Reshaping a nanobody against a ModE family regulator

The starting design is a nanobody that sits across several helices and loops of its target, a ModE family transcriptional regulator from the TACK group. Its CDR2 loop lies along the C-terminal helix, its long CDR3 spreads over a patch rich in lysine and arginine, and CDR1 touches the edge. All structures and changes in binding here are computed, not measured.

Target: MSKSRVSPEALRIAFKIWLEFEGRPVLGEGGYRLLEKIDELGSIMDASKSLGISYRKAMAYLRKMEERLGGAVVETRRGGPGGGGQAHLTPLARMLMKRYSSALRTIEKALASVEAS

Starting nanobody: QVQLQESGGGLVQAGGSLRLSCAASGNISDFAYAGWYRQAPGKERELVASIYLGGVTAYADSVKGRFTISRDNAKNTVYLQMNSLKPEDTAVYYCAARRVDFGDDPSPSGNGELYWGQGTQVTVSS

A model of the two together, with the target as the first chain:
Amino acid sequence: MSKSRVSPEALRIAFKIWLEFEGRPVLGEGGYRLLEKIDELGSIMDASKSLGISYRKAMAYLRKMEERLGGAVVETRRGGPGGGGQAHLTPLARMLMKRYSSALRTIEKALASVEAS
Amino acid sequence: QVQLQESGGGLVQAGGSLRLSCAASGNISDFAYAGWYRQAPGKERELVASIYLGGVTAYADSVKGRFTISRDNAKNTVYLQMNSLKPEDTAVYYCAARRVDFGDDPSPSGNGELYWGQGTQVTVSS
């Protein structure tokens, strides 16, 4: 049997996951990172800058999530000293992120085990 | 256009250490996956270490316990700390990464191909 140039150690398993609600996608890796940065920075504008996406794209992404979920994921308030608005995650968003990160880490651990063998 | 640039390679004596860095330029903003690969002369490119979006890491058996992959999301940079280097670690080291998918839909919609750096030479003398 001739040996293939493709060996198991030359292969990488790739994957993406997303959450669905009522058959519609509501949170993928982009949304997860966006929500994570909004939580960290308290600002949709700063989060979008940090991620290298436009504010308009970030807002469109959030609107699609909220439309499909039927509930808010981010709430904004007028800015304090120094100007700019404040943003924080809703309880719904925090639940989505927890479920997403738990699933993500479980799959990653399984893949790390496969690649080690 | 996304470009990855490795740095930190060089010549080092066996038992020494090097730290490789991989920085993104262009329109890539965040890594969903990053990995370090290496290719020695006359050999195929092999995976050395991986770091996933959720922070889990994986290593080739040949480097476990000696190499550590890490990332700094604020700097959009991935590192490979290489300790207890051996002559068999001599190779060109390549950074590879997949960006976070920010498609128009909340689900992943783009392709998942890796972007590759140009490589940095690591030479370990006995």
């Amino acid at each position: 049997m001739s040996k293939s140039r493709v060996s198991p150690e030359a292969l990488r398993i790739a994957f993406k996951i997303w959450l669905e609600f009522e058959g519609r996608p509501v949170l993928g890796e982009g949304g997860y990172r966006l929500l994570e940065k909004i939580d960290e920075l308290g600002s949709i504008m700063d989060a979008s800058k940090s991620l290298g996406i436009s504010y308009r794209k970030a807002m469109a992404y959030l609107r699609k999530m909220e439309e499909r979920l039927g509930g808010a994921v981010v709430e904004t308030r007028r800015g304090g000293p120094g100007g700019g608005g404040q943003a924080h995650l809703t309880p719904l968003a925090r639940m989505l992120m927890k479920r997403y990160s738990s699933a993500l880490r479980t799959i990653e651990k399984a893949l790390a085990s496969v690649e080690a063998s | 256009q996304v470009q990855l640039q490795e740095s930190g390679g060089g010549l080092v004596q066996a038992g020494g250490s090097l730290r490789l860095s991989c920085a993104a330029s262009g329109n890539i903003s965040d890594f969903a996956y990053a990995g370090w690969y290496r290719q020695a002369p006359g050999k195929e490119r092999e995976l050395v270490a991986s770091i996933y979006l959720g922070g889990v890491t994986a290593y080739a058996d040949s480097v476990k316990g000696r190499f550590t992959i890490s990332r700094d999301n604020a700097k959009n940079t991935v590192y490979l700390q290489m300790n207890s280097l051996k002559p068999e670690d001599t190779a060109v080291y390549y950074c590879a990464a997949r960006r976070v998918d920010f498609g128009d839909d909340p689900s992943p919609s783009g392709n998942g191909e890796l972007y590759w750096g140009q490589g940095t030479q690591v030479t370990v003398s006995s």

Numbering is sequential along each chain, with no antibody scheme. Every swap is in the nanobody, and each mutant is built on and compared with the best design so far, called the reference.

Which way does binding move with D30S+Y33F+Y52L? D30 forms a salt bridge with target R33, Y33 rests on target R12, and Y52 lies against target E108 while hydrogen bonding to E115. Predicted binding deteriorates. The mutant has no reliable pose, though losing the salt bridge and the Y52 hydroxyl could plausibly contribute.

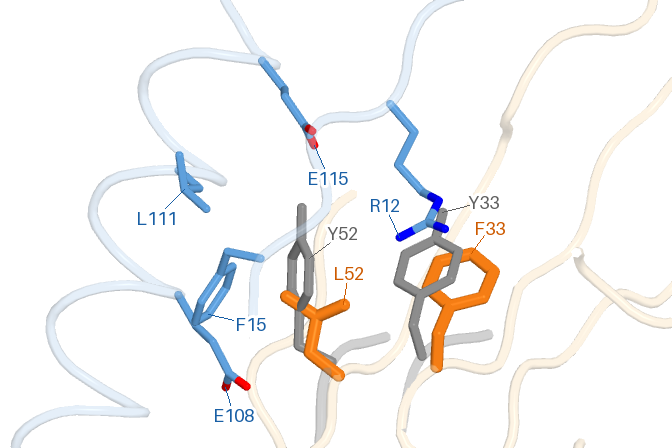
Y52L and Y33F near target R12, E108 and E115, with old side chains gray, new ones orange and target residues blue. In every panel, a dashed line is a polar contact in that particular model; the text goes by what most predictions agree on, which may be fewer bonds.

Is there any benefit from Y52N+L53Y+R98N? Beside Y52 in CDR2, L53 touches target R33 and L104, while R98 in CDR3 pairs with target E29. None, as the prediction shows a large liability. The pose is too uncertain to single out a cause.

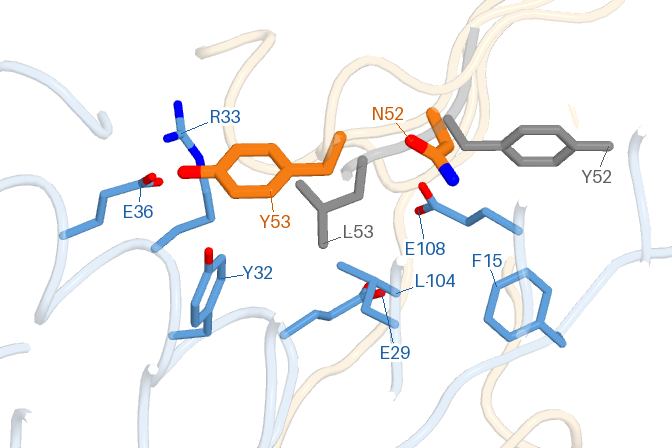
L53Y and Y52N, laid onto the earlier design's pose, near target R33, L104 and E108.

Where does T57R+R98L shift affinity? T57 only grazes target A112, and R98, besides its salt bridge, sits close to the like charge of target K16. Downward, by the prediction. With no dependable pose, the contacts can't say why.

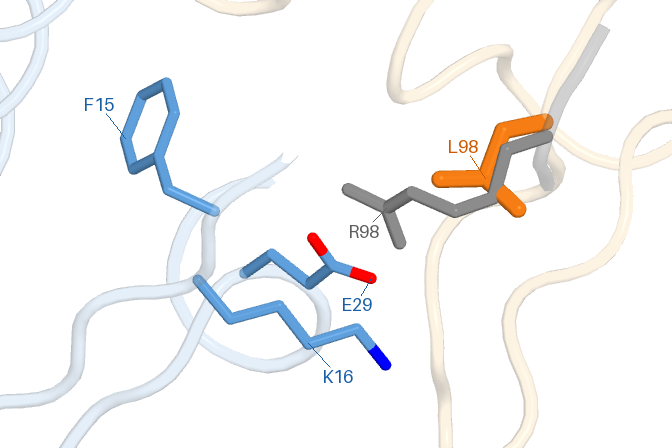
R98L near target F15, K16 and E29.

How does binding change with D101E+S107P+P108I? In CDR3, D101 bridges to target K16, while S107 and P108 rest against target W18. Modelled binding deteriorates sharply, and the placement is again uncertain. Moving a proline while lengthening the acid may disturb the loop's shape.

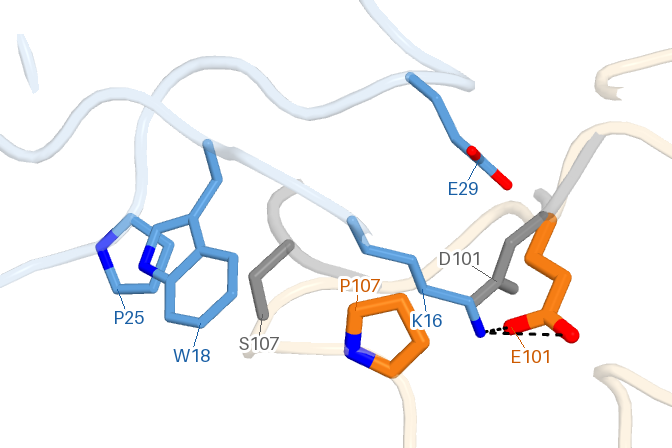
D101E and S107P near target K16, W18, P25 and E29.

Does Y33W+P108Y bring any benefit? Y33 leans on target R12, and P108 on target K16 and W18. Yes, a predicted benefit, and this mutant becomes the reference. W33 stays on R12, while Y108 only brushes K16. A broader ring may suit the arginine's flat, charged end, but the swaps aren't tested separately.

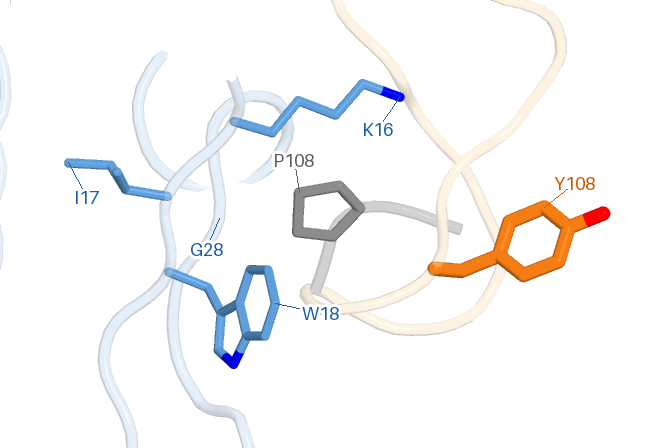
P108Y near target K16, I17, W18 and G28.

In which direction does S29Y+G54L move affinity? S29 hydrogen bonds to the backbone of target S50, and G54 meets target R105 and E108 through its backbone alone. Upward, in the model, so both swaps join the reference. Y29 reaches target L51 and G52, and L54 nestles among target Y32, S101, L104, R105 and E108. Leucine probably fills space that glycine leaves empty, though Y29 may share the credit.

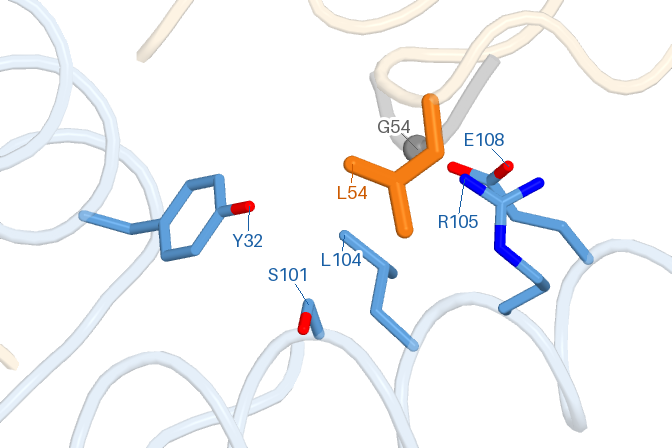
G54L among target Y32, S101, L104, R105 and E108.

What does R98Q+F102W+D105G do to binding? R98 pairs with target E29 but crowds the positive R12 and K16. F102 sits among target G30, L51, I53 and Y61, and D105 bridges to target R68. Predicted binding improves, and all three swaps carry forward. Q98 hydrogen bonds to R12, W102 extends to target L34, the G105 backbone bonds to K16, and nanobody D104 takes over R68. Less repulsion and a fuller hydrophobic pocket may both help.

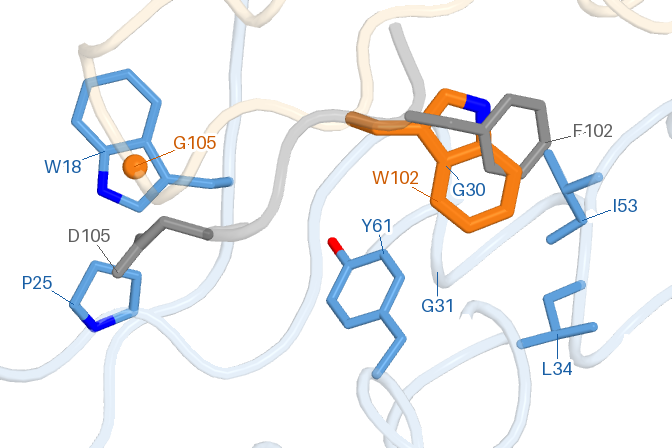
F102W and D105G near target W18, L34, I53 and Y61.

Is anything gained from Y52W+L54F+Q98E? Y52 now covers target F15, E108 and L111 and still bonds to E115, L54 occupies the pocket by target L104, and Q98 bonds to R12. No, the computed result is far worse. E98 makes a salt bridge with R12, but W52 loses the E115 bond and F54 loses R105 and E108. The larger rings seem to fit this helix poorly.

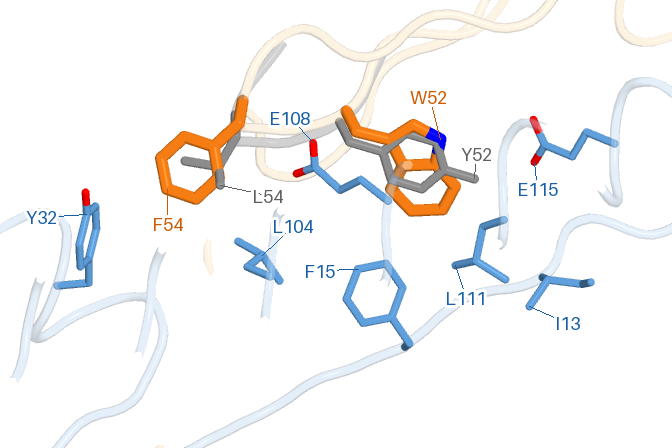
L54F and Y52W near target F15, Y32, L104, E108 and E115.

Does affinity rise or fall with G55Q+V56I? G55 skims target E108, and V56 lies on E108 and K109. It is predicted to fall steeply. Q55 finds no lasting partner, I56 shifts toward target L104 and R105, and the nanobody framework loses target E9. The extra bulk may push CDR2 out of register.

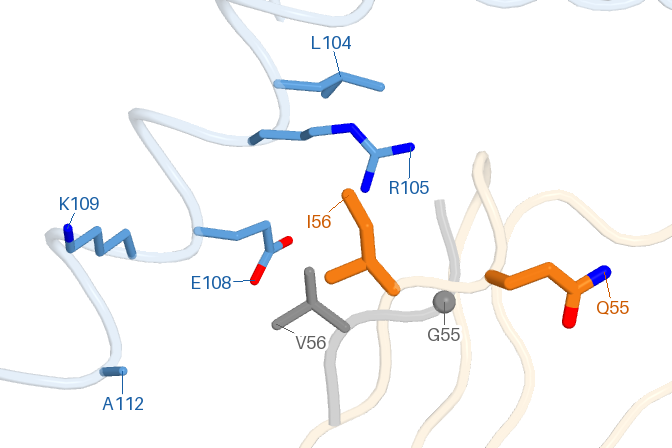
V56I and G55Q near target L104, R105, E108 and K109.

Which way does binding go with N27P+S107H? N27 has no regular target partner, and S107 bonds to target K16 through its backbone. Neither way in the prediction, so the reference stays. P27 remains clear of the target, and H107 keeps the backbone bond, which needs no particular side chain.

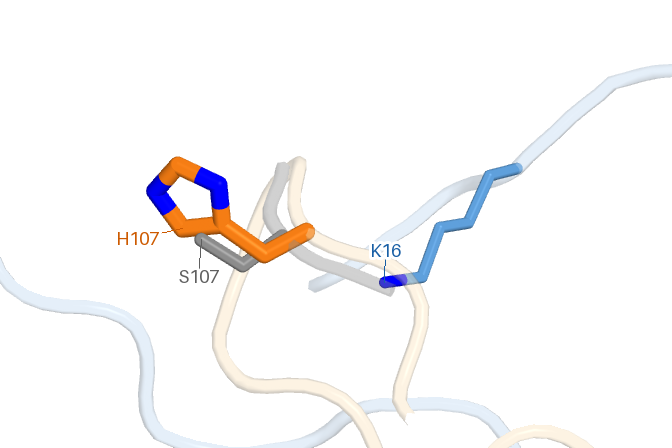
S107H beside target K16.

Would W33L+L54I help? W33 lies on target R12, and L54 reaches across to target Y32 and S101. No, it is a major predicted liability. L33 hardly meets R12, and I54 keeps most of its neighbors but loses S101. Losing the ring may matter, as may isoleucine's branching next to the backbone.

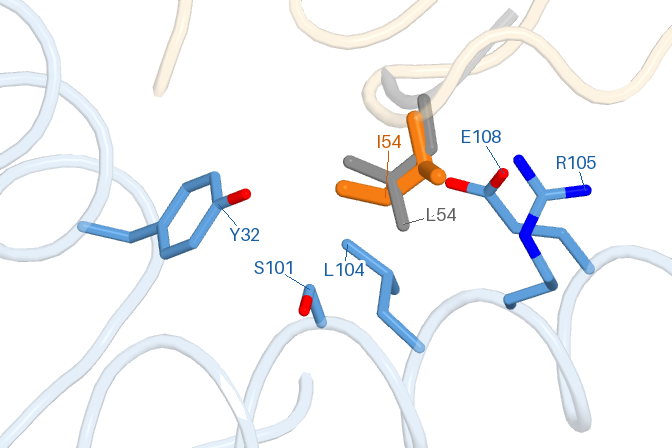
L54I among target Y32, S101, L104, R105 and E108.

Where does V100I+P106I take affinity? V100 touches target E29, and P106 touches target W18. Far downward, the model suggests. I100 stays on E29, but I106 moves to target P25, V26, K64 and R68, and the backbone bonds from nanobody G105 and S107 to target K16 vanish. Proline may hold the loop in the shape those bonds need.

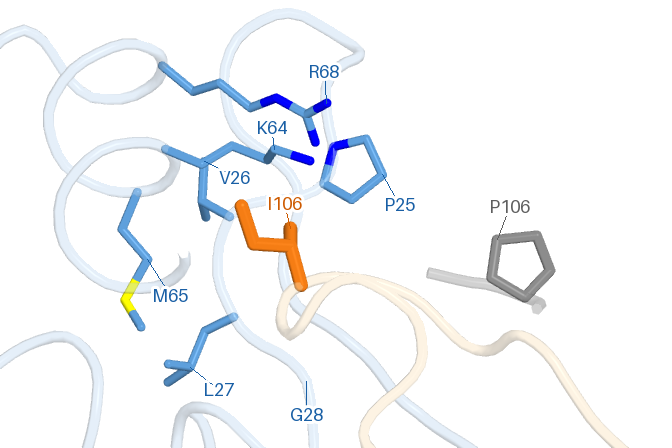
P106I near target P25, V26, K64 and R68, with the old binder laid onto the new pose.

How does binding respond to L54F+Y108E? L54 sits in its pocket on the C-terminal helix, and Y108 rests against target K16. Predicted binding deteriorates greatly. F54 keeps the same neighbors and E108 on the nanobody pairs with target K64, but nanobody D104 loses target R68 and S107 loses K16. A tight pocket or a rearranged CDR3 could be responsible; the contacts don't settle it.

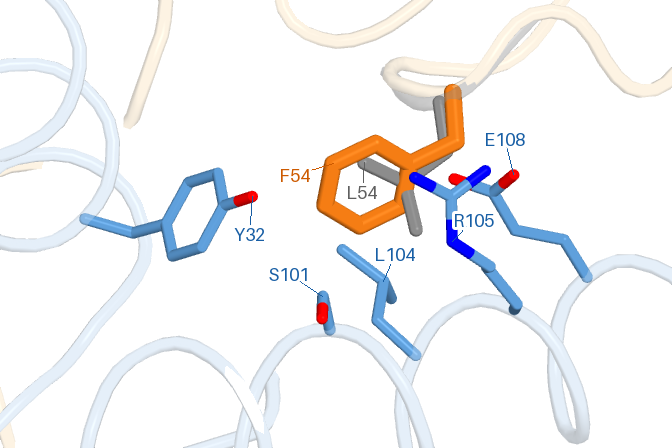
L54F among target Y32, S101, L104, R105 and E108.

Is there an advantage to Y59M+D104Y? Y59 grazes target E115 and A116, and D104 holds the salt bridge to target R68. No benefit and no harm are predicted, and the reference stands. M59 remains peripheral, while Y104 settles against target Y61 and K64, perhaps making up for the lost charge pair.

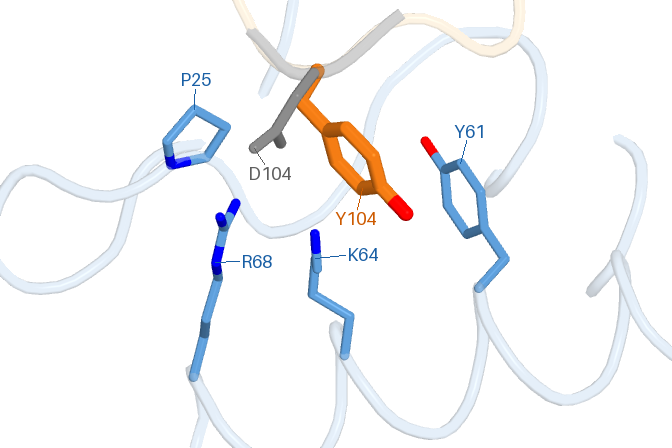
D104Y near target P25, Y61, K64 and R68.

In which direction does N27W+V100K shift affinity? N27 sits clear of the target, and V100 lies against target E29. Downward, with a large expected drop. W27 just reaches target L51 and G52, and K100 touches E29 without a salt bridge while also meeting target R33. That like charge may be unwelcome, although the earlier I100 mutant hints that size matters too.

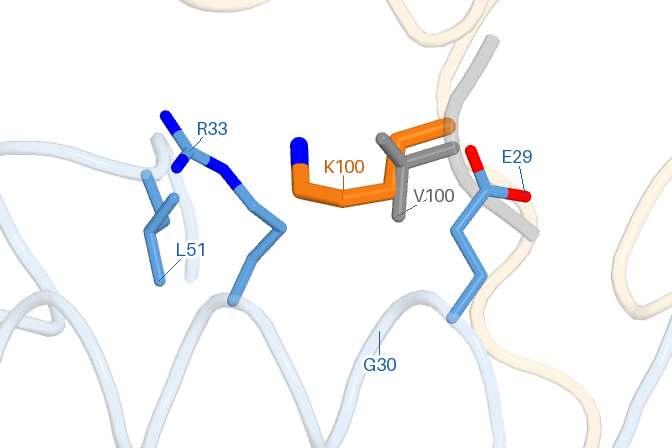
V100K near target E29, G30, R33 and L51.

What happens to binding with Q98W+D104M? Q98 hydrogen bonds to target R12, and D104 pairs with target R68. Computed binding is about unchanged, so neither swap is kept. W98 makes only glancing contact with R12, while M104 spreads over target P25, V26, L27, Y61, K64 and M65. Hydrophobic contact may offset the lost polar bonds.

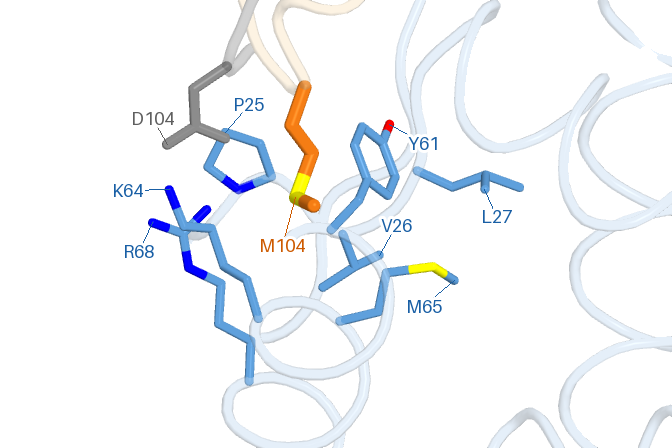
D104M near target P25, V26, L27, Y61, K64 and M65.

Does Y29F+Y52L+L54E offer anything? Y29 now only brushes target S50, Y52 spans target F15, E108, L111 and E115, and L54 fills the pocket by target L104. No, the prediction is much worse. F29 has no steady partner, and L52 retains only E108. E54 bonds to target Y32 but puts an acid beside E108, a likely poor trade for leucine.

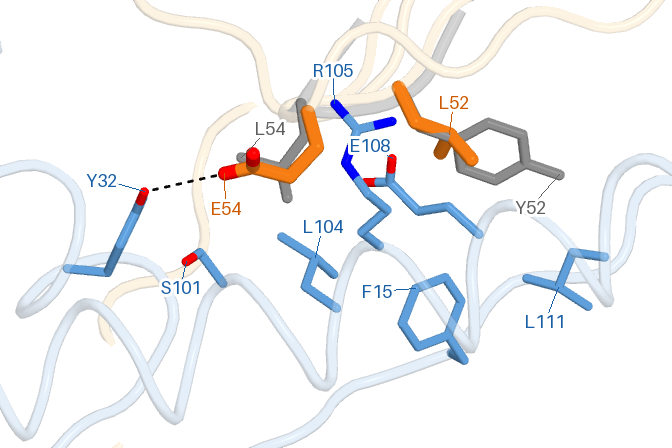
L54E and Y52L near target F15, Y32, L104, E108 and L111.

Which way does D104R+G105L+S107Y push affinity? D104 bridges to target R68, and the G105 and S107 backbones bond to target K16. Strongly downward, as modelled. All those links disappear. Y107 rests on target W18 and P25, but R104 and L105 scarcely reach the target. Arginine may be repelled by this basic patch, and the loop may need glycine's flexibility.

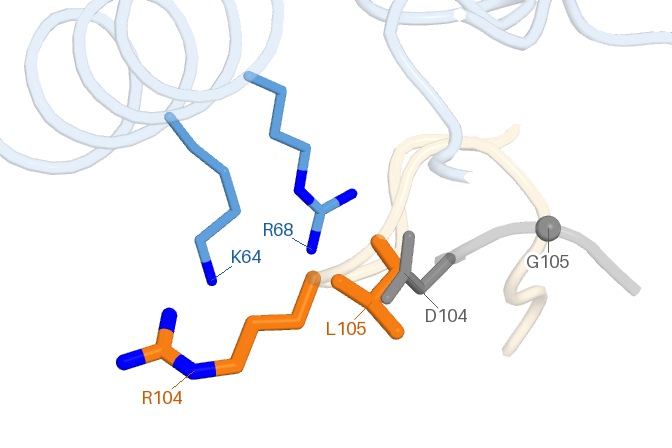
G105L and D104R near target K64 and R68, with the old binder laid onto the new pose.

The best design overall is the standing reference, S29Y+Y33W+G54L+R98Q+F102W+D105G+P108Y. It is predicted to bind far better than the start, with a confidently modelled interface.

Final nanobody: QVQLQESGGGLVQAGGSLRLSCAASGNIYDFAWAGWYRQAPGKERELVASIYLLGVTAYADSVKGRFTISRDNAKNTVYLQMNSLKPEDTAVYYCAAQRVDWGDGPSYSGNGELYWGQGTQVTVSS

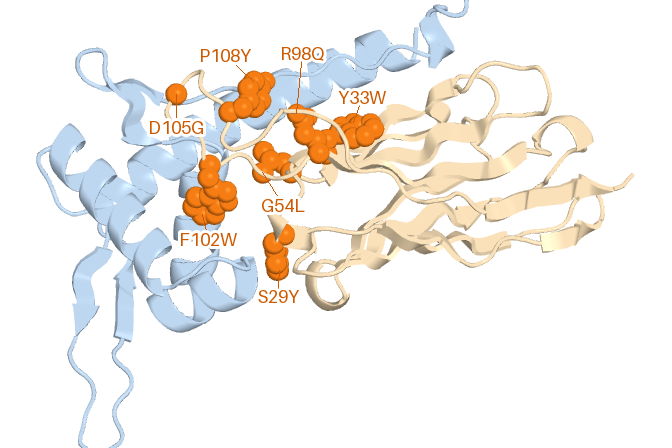
The final complex, with the target pale blue, the binder pale orange and side chains that differ from the start as orange spheres.

So what does this target want? Swaps come in groups, so single positions are inferences. Along the target's C-terminal helix, the predictions favor nanobody Y52, with a ring for target F15 and L111 and a hydroxyl for E115, followed by leucines at 53 and 54 and small G55 and V56. Every mutant that replaces Y52, or trades L54 for phenylalanine, isoleucine or glutamate, fares worse.

Elsewhere they favor tryptophan at 33 against target R12, neutral glutamine at 98 (tryptophan appears tolerated), and tryptophan at 102 in the pocket lined by target L34, L51, I53 and Y61. In CDR3 they favor compact V100, acidic D101 facing target K16, and G105, P106 and Y108 in the stretch that runs past K16 and W18. Position 104 seems to accept aspartate, tyrosine or methionine. The things to avoid, by these predictions, are added positive charge at 100 or 104, extra bulk at the CDR2 turn, and swaps that cost CDR3 its backbone bonds to K16.